# Reviewing a minibinder against a Bacteroidota NTF2 family protein

A glutamate near the start of a helix stands out on the target, a nuclear transport factor 2 family protein from Bacteroidota. Small alanine and valine side chains lie beside it, with charged residues farther out. All structures and binding effects here come from modeling, and none has been tested experimentally.

Target sequence: MANNSSGYQIYEALLKAFGVGAEAVTTLFNDDAIIEFPYAPSIGAAGKQNMEAYRNHLEGGLKNMPNLKFSDIRVYPLQEEGTYWAEAHGETTILSTGILYQQDYIMYFILKDDKFSFYREYSNPLPALKAFGGTQATLDMFNVNK

Starting binder: SLTPEEIYAMYDELKSLKDQIMDIVKNGGPEDEAKYKELTAQFNSLVDDLLKALRLNPVPGKAEIRESVRDMYTEAVAYLLV

Computed backbone of the complex, before any changes:
């Protein structure tokens, strides 16, 4: 692998942290970082979160994905310094439904002092809704309006 | 709630787990695989627990410990690819 950028190392740490817990994830972010989920409003969830909201989101979602694993990790430094485009395949069986969740993620992020200052995550809602048990179950899982 | 002394003990334990994992990486063989996996699971769980404890409890040196834990975790990820 010829990708030795701090972007690759920090992204890999992030992906593993999703299998560890919400605190392991959020420690990789600046305290004032902004998180975006551009497709989340299509199912009634917020498209933008601060770190307090993101921790709450993670605390809900990661409970049901204790074996979440990522593969096919690709990180592309963009023209503006500190900016990255990344892709990965993620999969796990969802505890509450027993259904295999498979997702191909795209992330765009900005690092400042080797921490995420901005993180945007694109994912396909259809496999999520199928694996999580529908729209309302998905919203409940991620602590939407909690 | 946890006292500063209890949090410092968690931090010392985390450093010890990292040292044990690194010893297996450098000096271990196939017979150490089960121990390596057990230590790695304990390390990851303790990272999350300690970071939560630092967030919820007053403790002298909180910012420095938090950054040290983050650094240990990101360094360990580079070695845990085995």
């Amino acid at each position: 692998m010829a990708n030795n950028s701090s972007g690759y190392q920090i992204y890999e740490a992030l992906l593993k942290a999703f299998g560890v817990g919400a605190e392991a994830v959020t420690t990789l972010f600046n305290d004032d970082a902004i998180i975006e989920f551009p497709y989340a409003p299509s199912i009634g969830a917020a498209g933008k979160q601060n770190m307090e909201a993101y921790r709450n989101h993670l605390e809900g979602g990661l409970k049901n994905m204790p074996n979440l694993k990522f593969s096919d990790i690709r990180v592309y430094p963009l023209q503006e310094e500190g900016t990255y485009w990344a892709e990965a395949h993620g999969e796990t069986t969802i505890l509450s439904t027993g259904i295999l969740y498979q997702q191909d993620y795209i992330m765009y992020f900005i690092l400042k002092d080797d921490k995420f200052s901005f993180y945007r995550e694109y994912s396909n809602p259809l496999p999520a809704l199928k694996a999580f048990g529908g729209t309302q179950a998905t919203l409940d899982m991620f602590n939407v309006n909690k | 709630s946890l006292t500063p002394e209890e949090i410092y003990a968690m931090y010392d334990e985390l450093k010890s787990l990292k040292d044990q994992i690194m010893d297996i990486v450098k000096n271990g063989g196939p017979e150490d695989e089960a121990k390596y996996k057990e230590l790695t699971a304990q390390f990851n769980s303790l990272v999350d627990d300690l970071l939560k404890a630092l967030r919820l409890n007053p403790v002298p040196g909180k910012a420095e410990i938090r950054e040290s834990v983050r650094d240990m975790y990101t360094e360990a990820v580079a070695y845990l690819l085995v």

The glutamate is target Glu23, which the binder's second helix meets through Asp48, Leu51, Lys52 and Arg55. The third helix runs from target Asp31 and Lys115 across to Ala13, and a short tail follows. Each variant is built on the incumbent, the best design so far, and compared with it.

## D48Y

Swapping in D48Y is predicted to leave a far weaker binder. Asp48, on the second helix, rests against target Val20, Gly21 and Glu23 and hydrogen bonds to the backbone of Glu23 and Ala24. With tyrosine, no reliable placement emerges. Backbone amides at the start of a helix welcome a carboxylate, and a bulky neutral ring is probably a poor substitute.

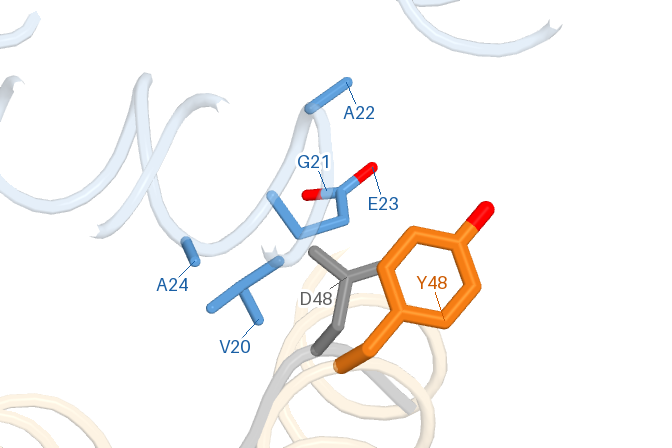
D48Y overlaid on the earlier pose near target Val20 through Ala24, with the old side chain gray, the new one orange and target residues blue. Here and below, any dashes link polar atoms that lie close in one sampled model; the description keeps to bonds found in a majority of the models.

## E67Q

E67Q is expected to weaken the complex. Glu67, on the binder's third helix, forms a salt bridge with target Lys115, whereas the similarly sized but neutral glutamine finds no lasting partner. The binder also shifts, gaining contacts around target Val20, Ala22 and Ala24 but losing others, including its Arg55 bridge to target Glu59. The charge may help hold the whole binder in register.

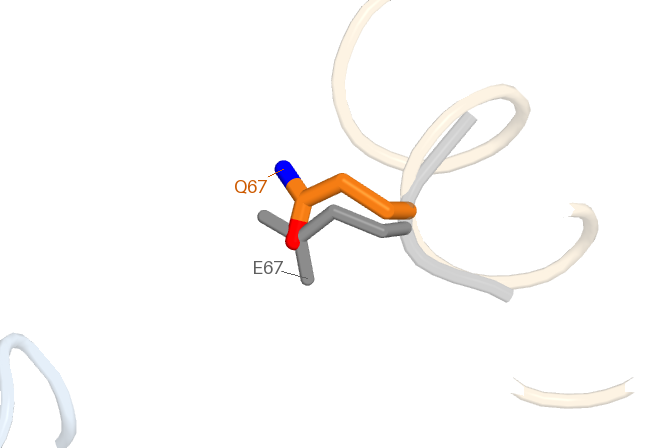
E67Q with the old binder overlaid on the new pose, where no target residue is near enough to draw.

## R55Y

Per the model, binding after R55Y moves sharply downward. Binder Arg55, on the second helix, bridges target Glu23 and Glu59 while lying against the target's own Arg55. The tyrosine variant has no dependable pose. The acidic partners apparently outweigh the nearby like charge, and tyrosine cannot form their salt bridges.

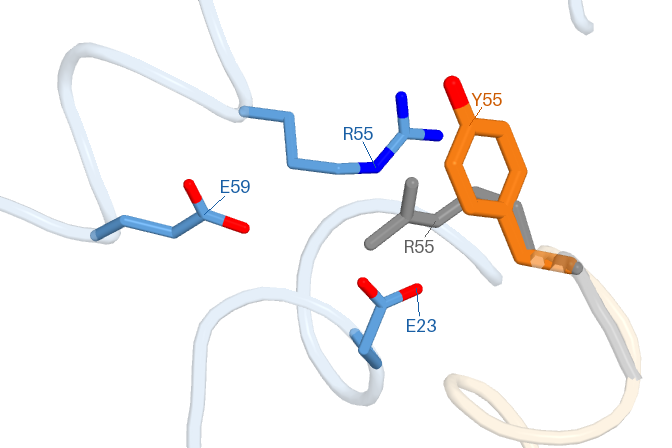
R55Y overlaid on the earlier pose beside target Glu23, Arg55 and Glu59.

## R55H

According to the prediction, the R55H variant binds much worse than the incumbent. Its placement is again uncertain. Histidine is shorter than arginine and mostly uncharged at neutral pH, so it probably cannot take over the links to target Glu23 and Glu59.

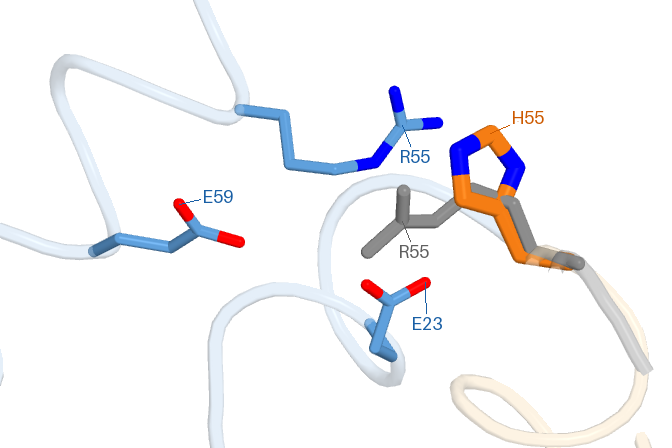
R55H overlaid on the earlier pose beside target Glu23, Arg55 and Glu59.

## E67Y

If the binder undergoes E67Y, its complex is predicted to form far less readily. The bridge to target Lys115 disappears, tyrosine makes no persistent contact, and the binder shifts with the same gains and losses as under E67Q. Both results suggest that the negative charge matters, though the contacts do not explain why tyrosine costs more.

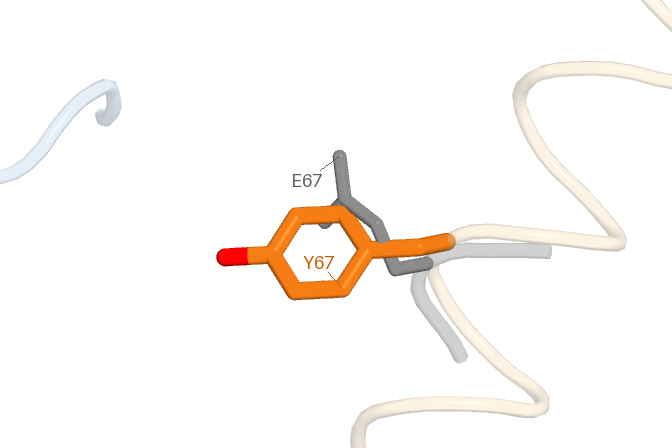
E67Y with the old binder overlaid on the new pose, where no target residue lies close enough to appear.

## L81D

L81D is modeled as a strongly affinity-enhancing change. Leu81, in the binder's tail, lies against target Glu12 and Lys16. Aspartate trades that packing for a salt bridge with Lys16, and a charge likely suits this polar spot better than a greasy side chain. The variant becomes the incumbent.

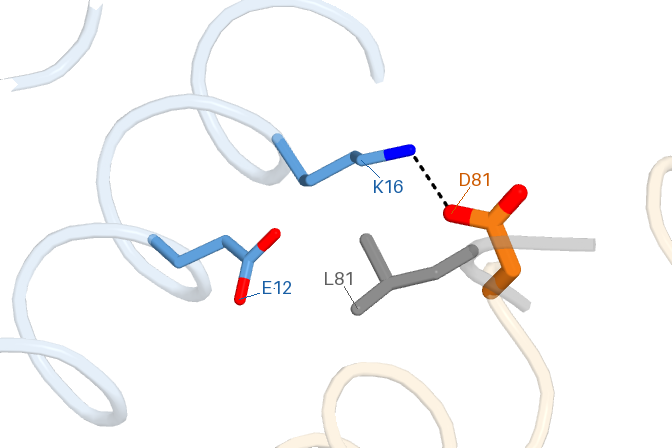
L81D beside target Glu12 and Lys16.

## D48F and R55Y

Swapping in D48F and R55Y is predicted to weaken the binder greatly. The backbone hydrogen bonds of Asp48 and the salt bridges of binder Arg55 give way to a different pose. Phe48 now meets target Tyr39, Ile106 and Tyr122 through Asn124, while Tyr55 touches Trp85, Tyr108 and Tyr122 and hydrogen bonds to Arg120 and Tyr122. This new aromatic packing does not appear to repay the loss of the original site.

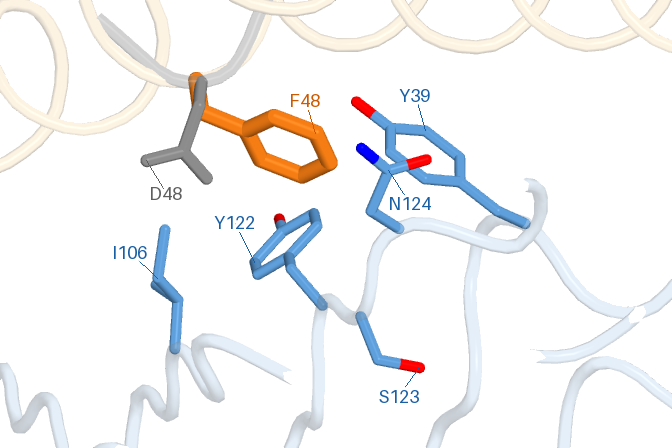
D48F with the old binder overlaid on the new pose, among target Tyr39, Ile106, Tyr122, Ser123 and Asn124.

## R55D

R55D is expected to weaken the complex severely. The model cannot settle on a pose once aspartate replaces the arginine that bridges target Glu23 and Glu59. An acid might seem a match for target Arg55, but it likely repels both glutamates. Together with the tyrosine and histidine variants, this points to a need for a long, positive side chain.

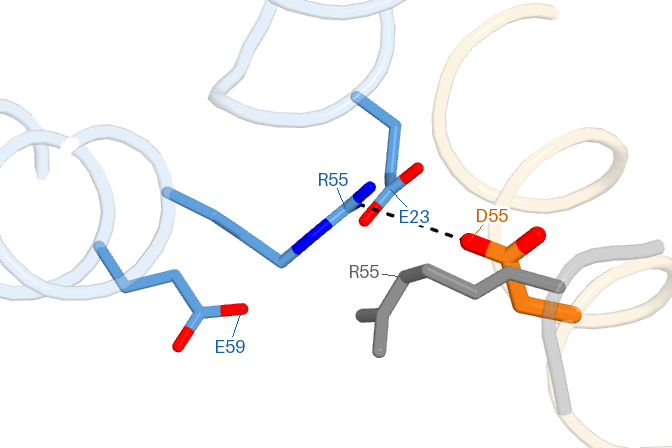
R55D beside target Glu23, Arg55 and Glu59.

## L51E and Y73R

Per the model, binding after L51E and Y73R falls steeply. Leu51, on the second helix, sits against target Glu23 and Thr27. Tyr73, on the third, covers target Ala13 and Ala17 and hydrogen bonds to their backbone. The variant cannot be placed with confidence. An acid beside Glu23 and a positive charge on a nonpolar patch are both plausible causes, and their effects cannot be separated.

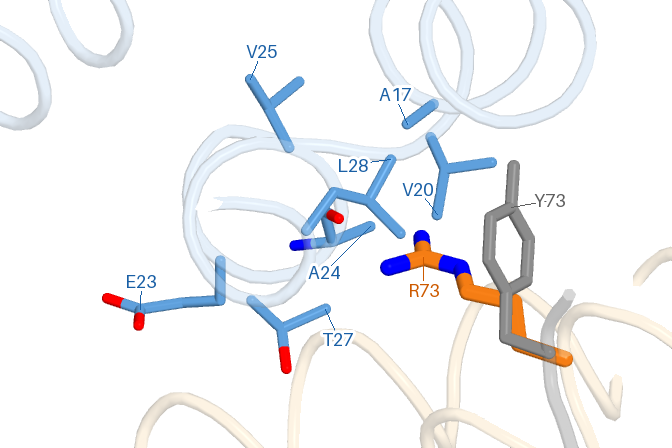
Y73R overlaid on the earlier pose near target Ala17, Val20, Glu23, Ala24, Val25, Thr27 and Leu28.

## L51M

According to the prediction, the L51M variant binds worse than the incumbent. Methionine only grazes target Glu23 and Thr27, where leucine fits closely. Binder Arg70 also loses its hydrogen bond to the target's Asp114 backbone, and binder Tyr73 loses its hold on Ala13. Being hydrophobic seems insufficient here, and leucine's branched shape may help seat the neighboring helix too.

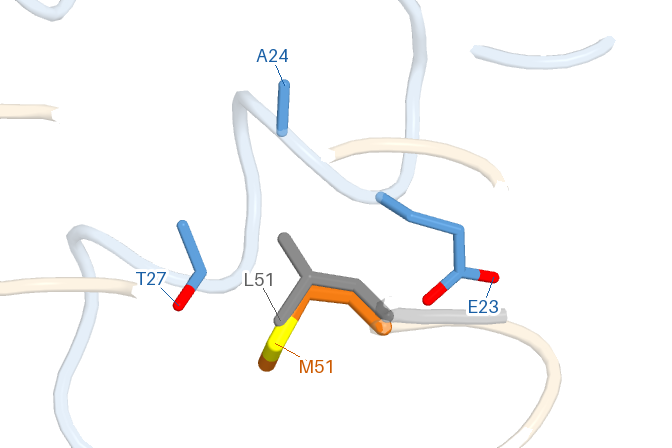
L51M beside target Glu23, Ala24 and Thr27.

## R70F and V82E

With R70F and V82E, the complex is predicted to form much less readily. Arg70, on the third helix, lies along target Thr27 and Lys115 and hydrogen bonds to the Asp114 backbone. Phenylalanine gives these up for contact with Leu28. At the binder's end, Val82 brushes target Lys16, while glutamate holds nothing consistently. Target Val20 gains contact with binder Tyr73 but loses Asp48. Losing the arginine is the likelier cause, although neither swap is tested alone.

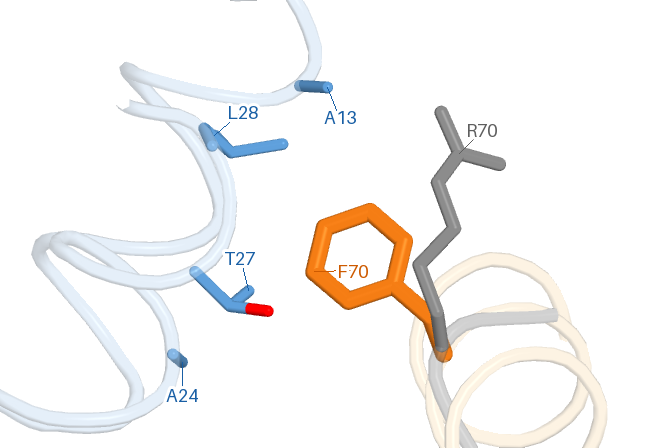
R70F with the old binder overlaid on the new pose, near target Ala13, Ala24, Thr27 and Leu28.

## R66V and Y73A

R66V with Y73A is modeled as a strongly affinity-reducing change. Arg66, on the third helix, bridges target Asp31, whereas valine only skims Thr27. Ala73 scarcely reaches target Val20, giving up tyrosine's contacts with Ala13 and Ala17. The binder shifts, and its Arg55 and Glu67 lose their bridges to target Glu59 and Lys115. Both smaller side chains probably loosen the fit, in unknown proportion.

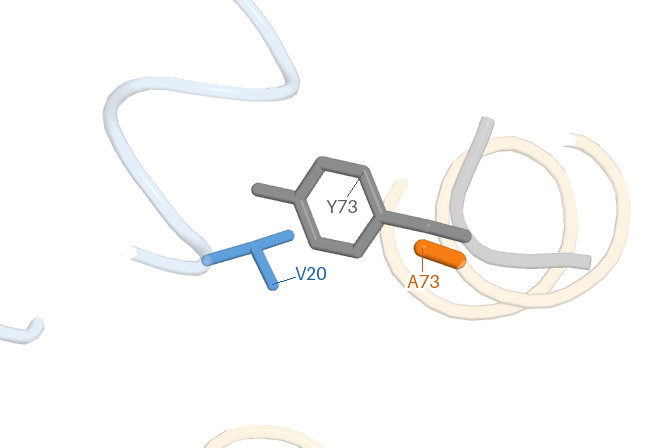
Y73A with the old binder overlaid on the new pose, beside target Val20.

## L51N

Swapping in L51N is predicted to leave a much poorer binder. Asparagine is near leucine in size but polar, and no trustworthy pose remains in which to judge its fit against target Glu23 and Thr27. Alongside the milder loss with methionine, this suggests that both nonpolar character and shape count.

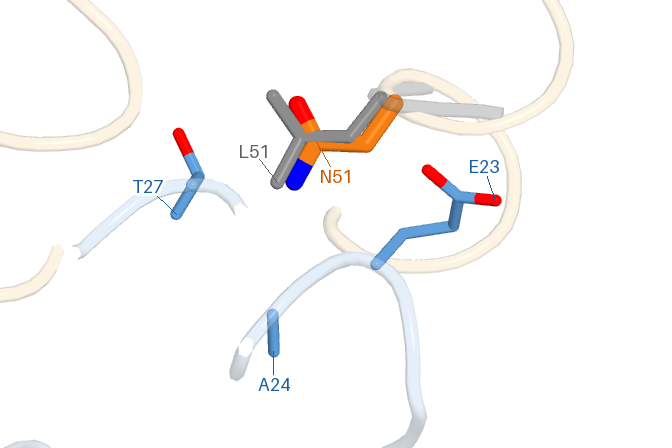
L51N overlaid on the earlier pose beside target Glu23, Ala24 and Thr27.

## D48E and Y73F

D48E with Y73F is expected to strengthen the complex. Glu48 keeps the aspartate's contacts and adds a hydrogen bond to the backbone of target Ala22, so the longer acid may cap that helix more fully. Phe73 gives up tyrosine's hydrogen bonds but spreads across target Ala13, Lys16, Ala17 and Val20. Binder Thr74 now touches Ala13, and the backbone of binder Val82 hydrogen bonds to Lys16. Either swap could supply the gain, and both pass into the new incumbent alongside L81D.

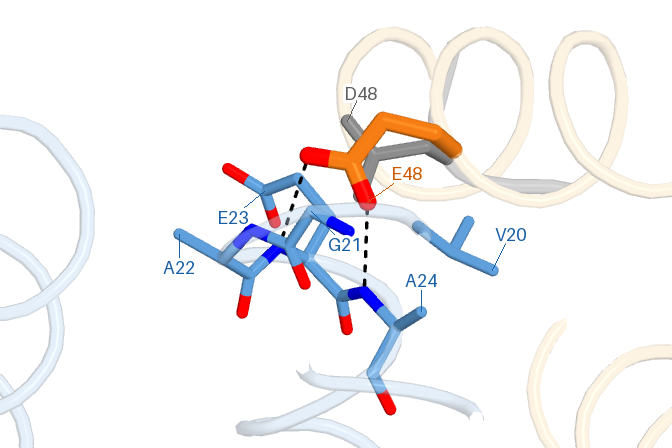
D48E beside target Val20, Gly21, Ala22, Glu23 and Ala24.

## R66S and R70D

Per the model, binding after R66S and R70D drops heavily. The swaps remove the binder's bridge to target Asp31 and its contacts with Thr27, Asp114 and Lys115, leaving the pose unresolved. Aspartate could in principle attract Lys115, but it is short and adds negative charge near Asp31 and Asp114. The loss belongs to the pair of swaps.

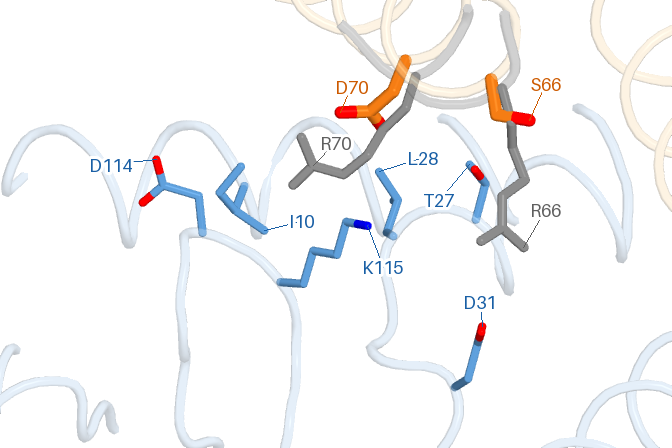
R70D and R66S overlaid on the earlier pose near target Ile10, Thr27, Leu28, Asp31, Asp114 and Lys115.

## E48V and E67R

According to the prediction, the variant with E48V and E67R binds far worse than the incumbent. Val48 still touches target Val20 and Glu23, but its side chain cannot hydrogen bond to the backbone. Arg67 makes no stable contact and puts a positive charge where glutamate paired with target Lys115. Earlier losses of either acid suggest that both swaps contribute.

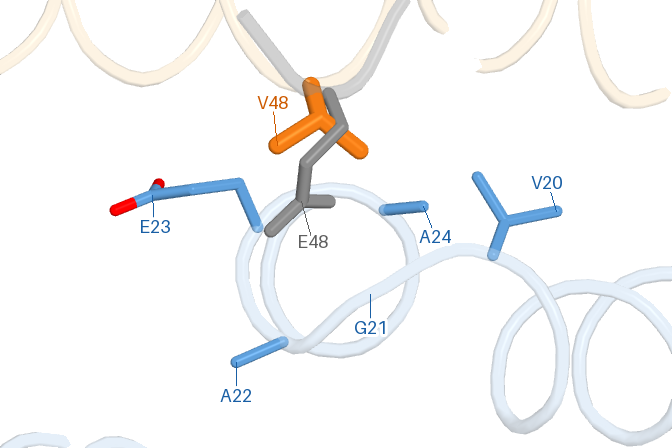
E48V beside target Val20, Gly21, Ala22, Glu23 and Ala24.

## What the target wants

The best design carries D48E, Y73F and L81D. It has a confidently modeled interface and is predicted to bind far better than the starting binder.

Final binder: SLTPEEIYAMYDELKSLKDQIMDIVKNGGPEDEAKYKELTAQFNSLVEDLLKALRLNPVPGKAEIRESVRDMFTEAVAYLDV

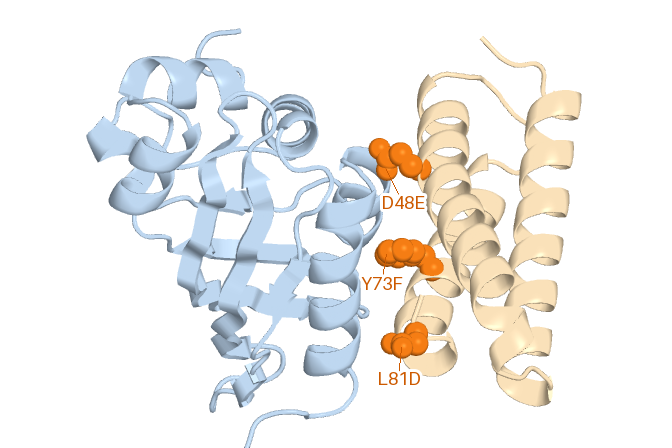
The whole final complex, with the target pale blue, the binder pale orange and side chains that differ from the start as orange spheres.

On the binder's second helix, the predictions favor an acid at position 48 to meet the target backbone from Ala22 to Ala24, leucine at 51 against Glu23 and Thr27, and arginine at 55 between Glu23 and Glu59. On the third helix, they favor glutamate at 67 for target Lys115. They also support keeping Arg66 for Asp31, Arg70 for the Asp114 backbone and an aromatic ring at 73 over Ala13 and Ala17, though those positions change only in paired swaps.

In the tail, the predictions favor aspartate over leucine at 81. Its bridge to target Lys16 is not among the final contacts, where the backbone of binder Val82 bonds to that lysine, so the bridge may not be the whole explanation.

The predictions argue against aromatic rings at 48, 55 or 67, against removing or reversing the charges there, and against polar or unbranched replacements for Leu51. The favored binder keeps its charges matched to the target's and its nonpolar side chains closely fitted between them.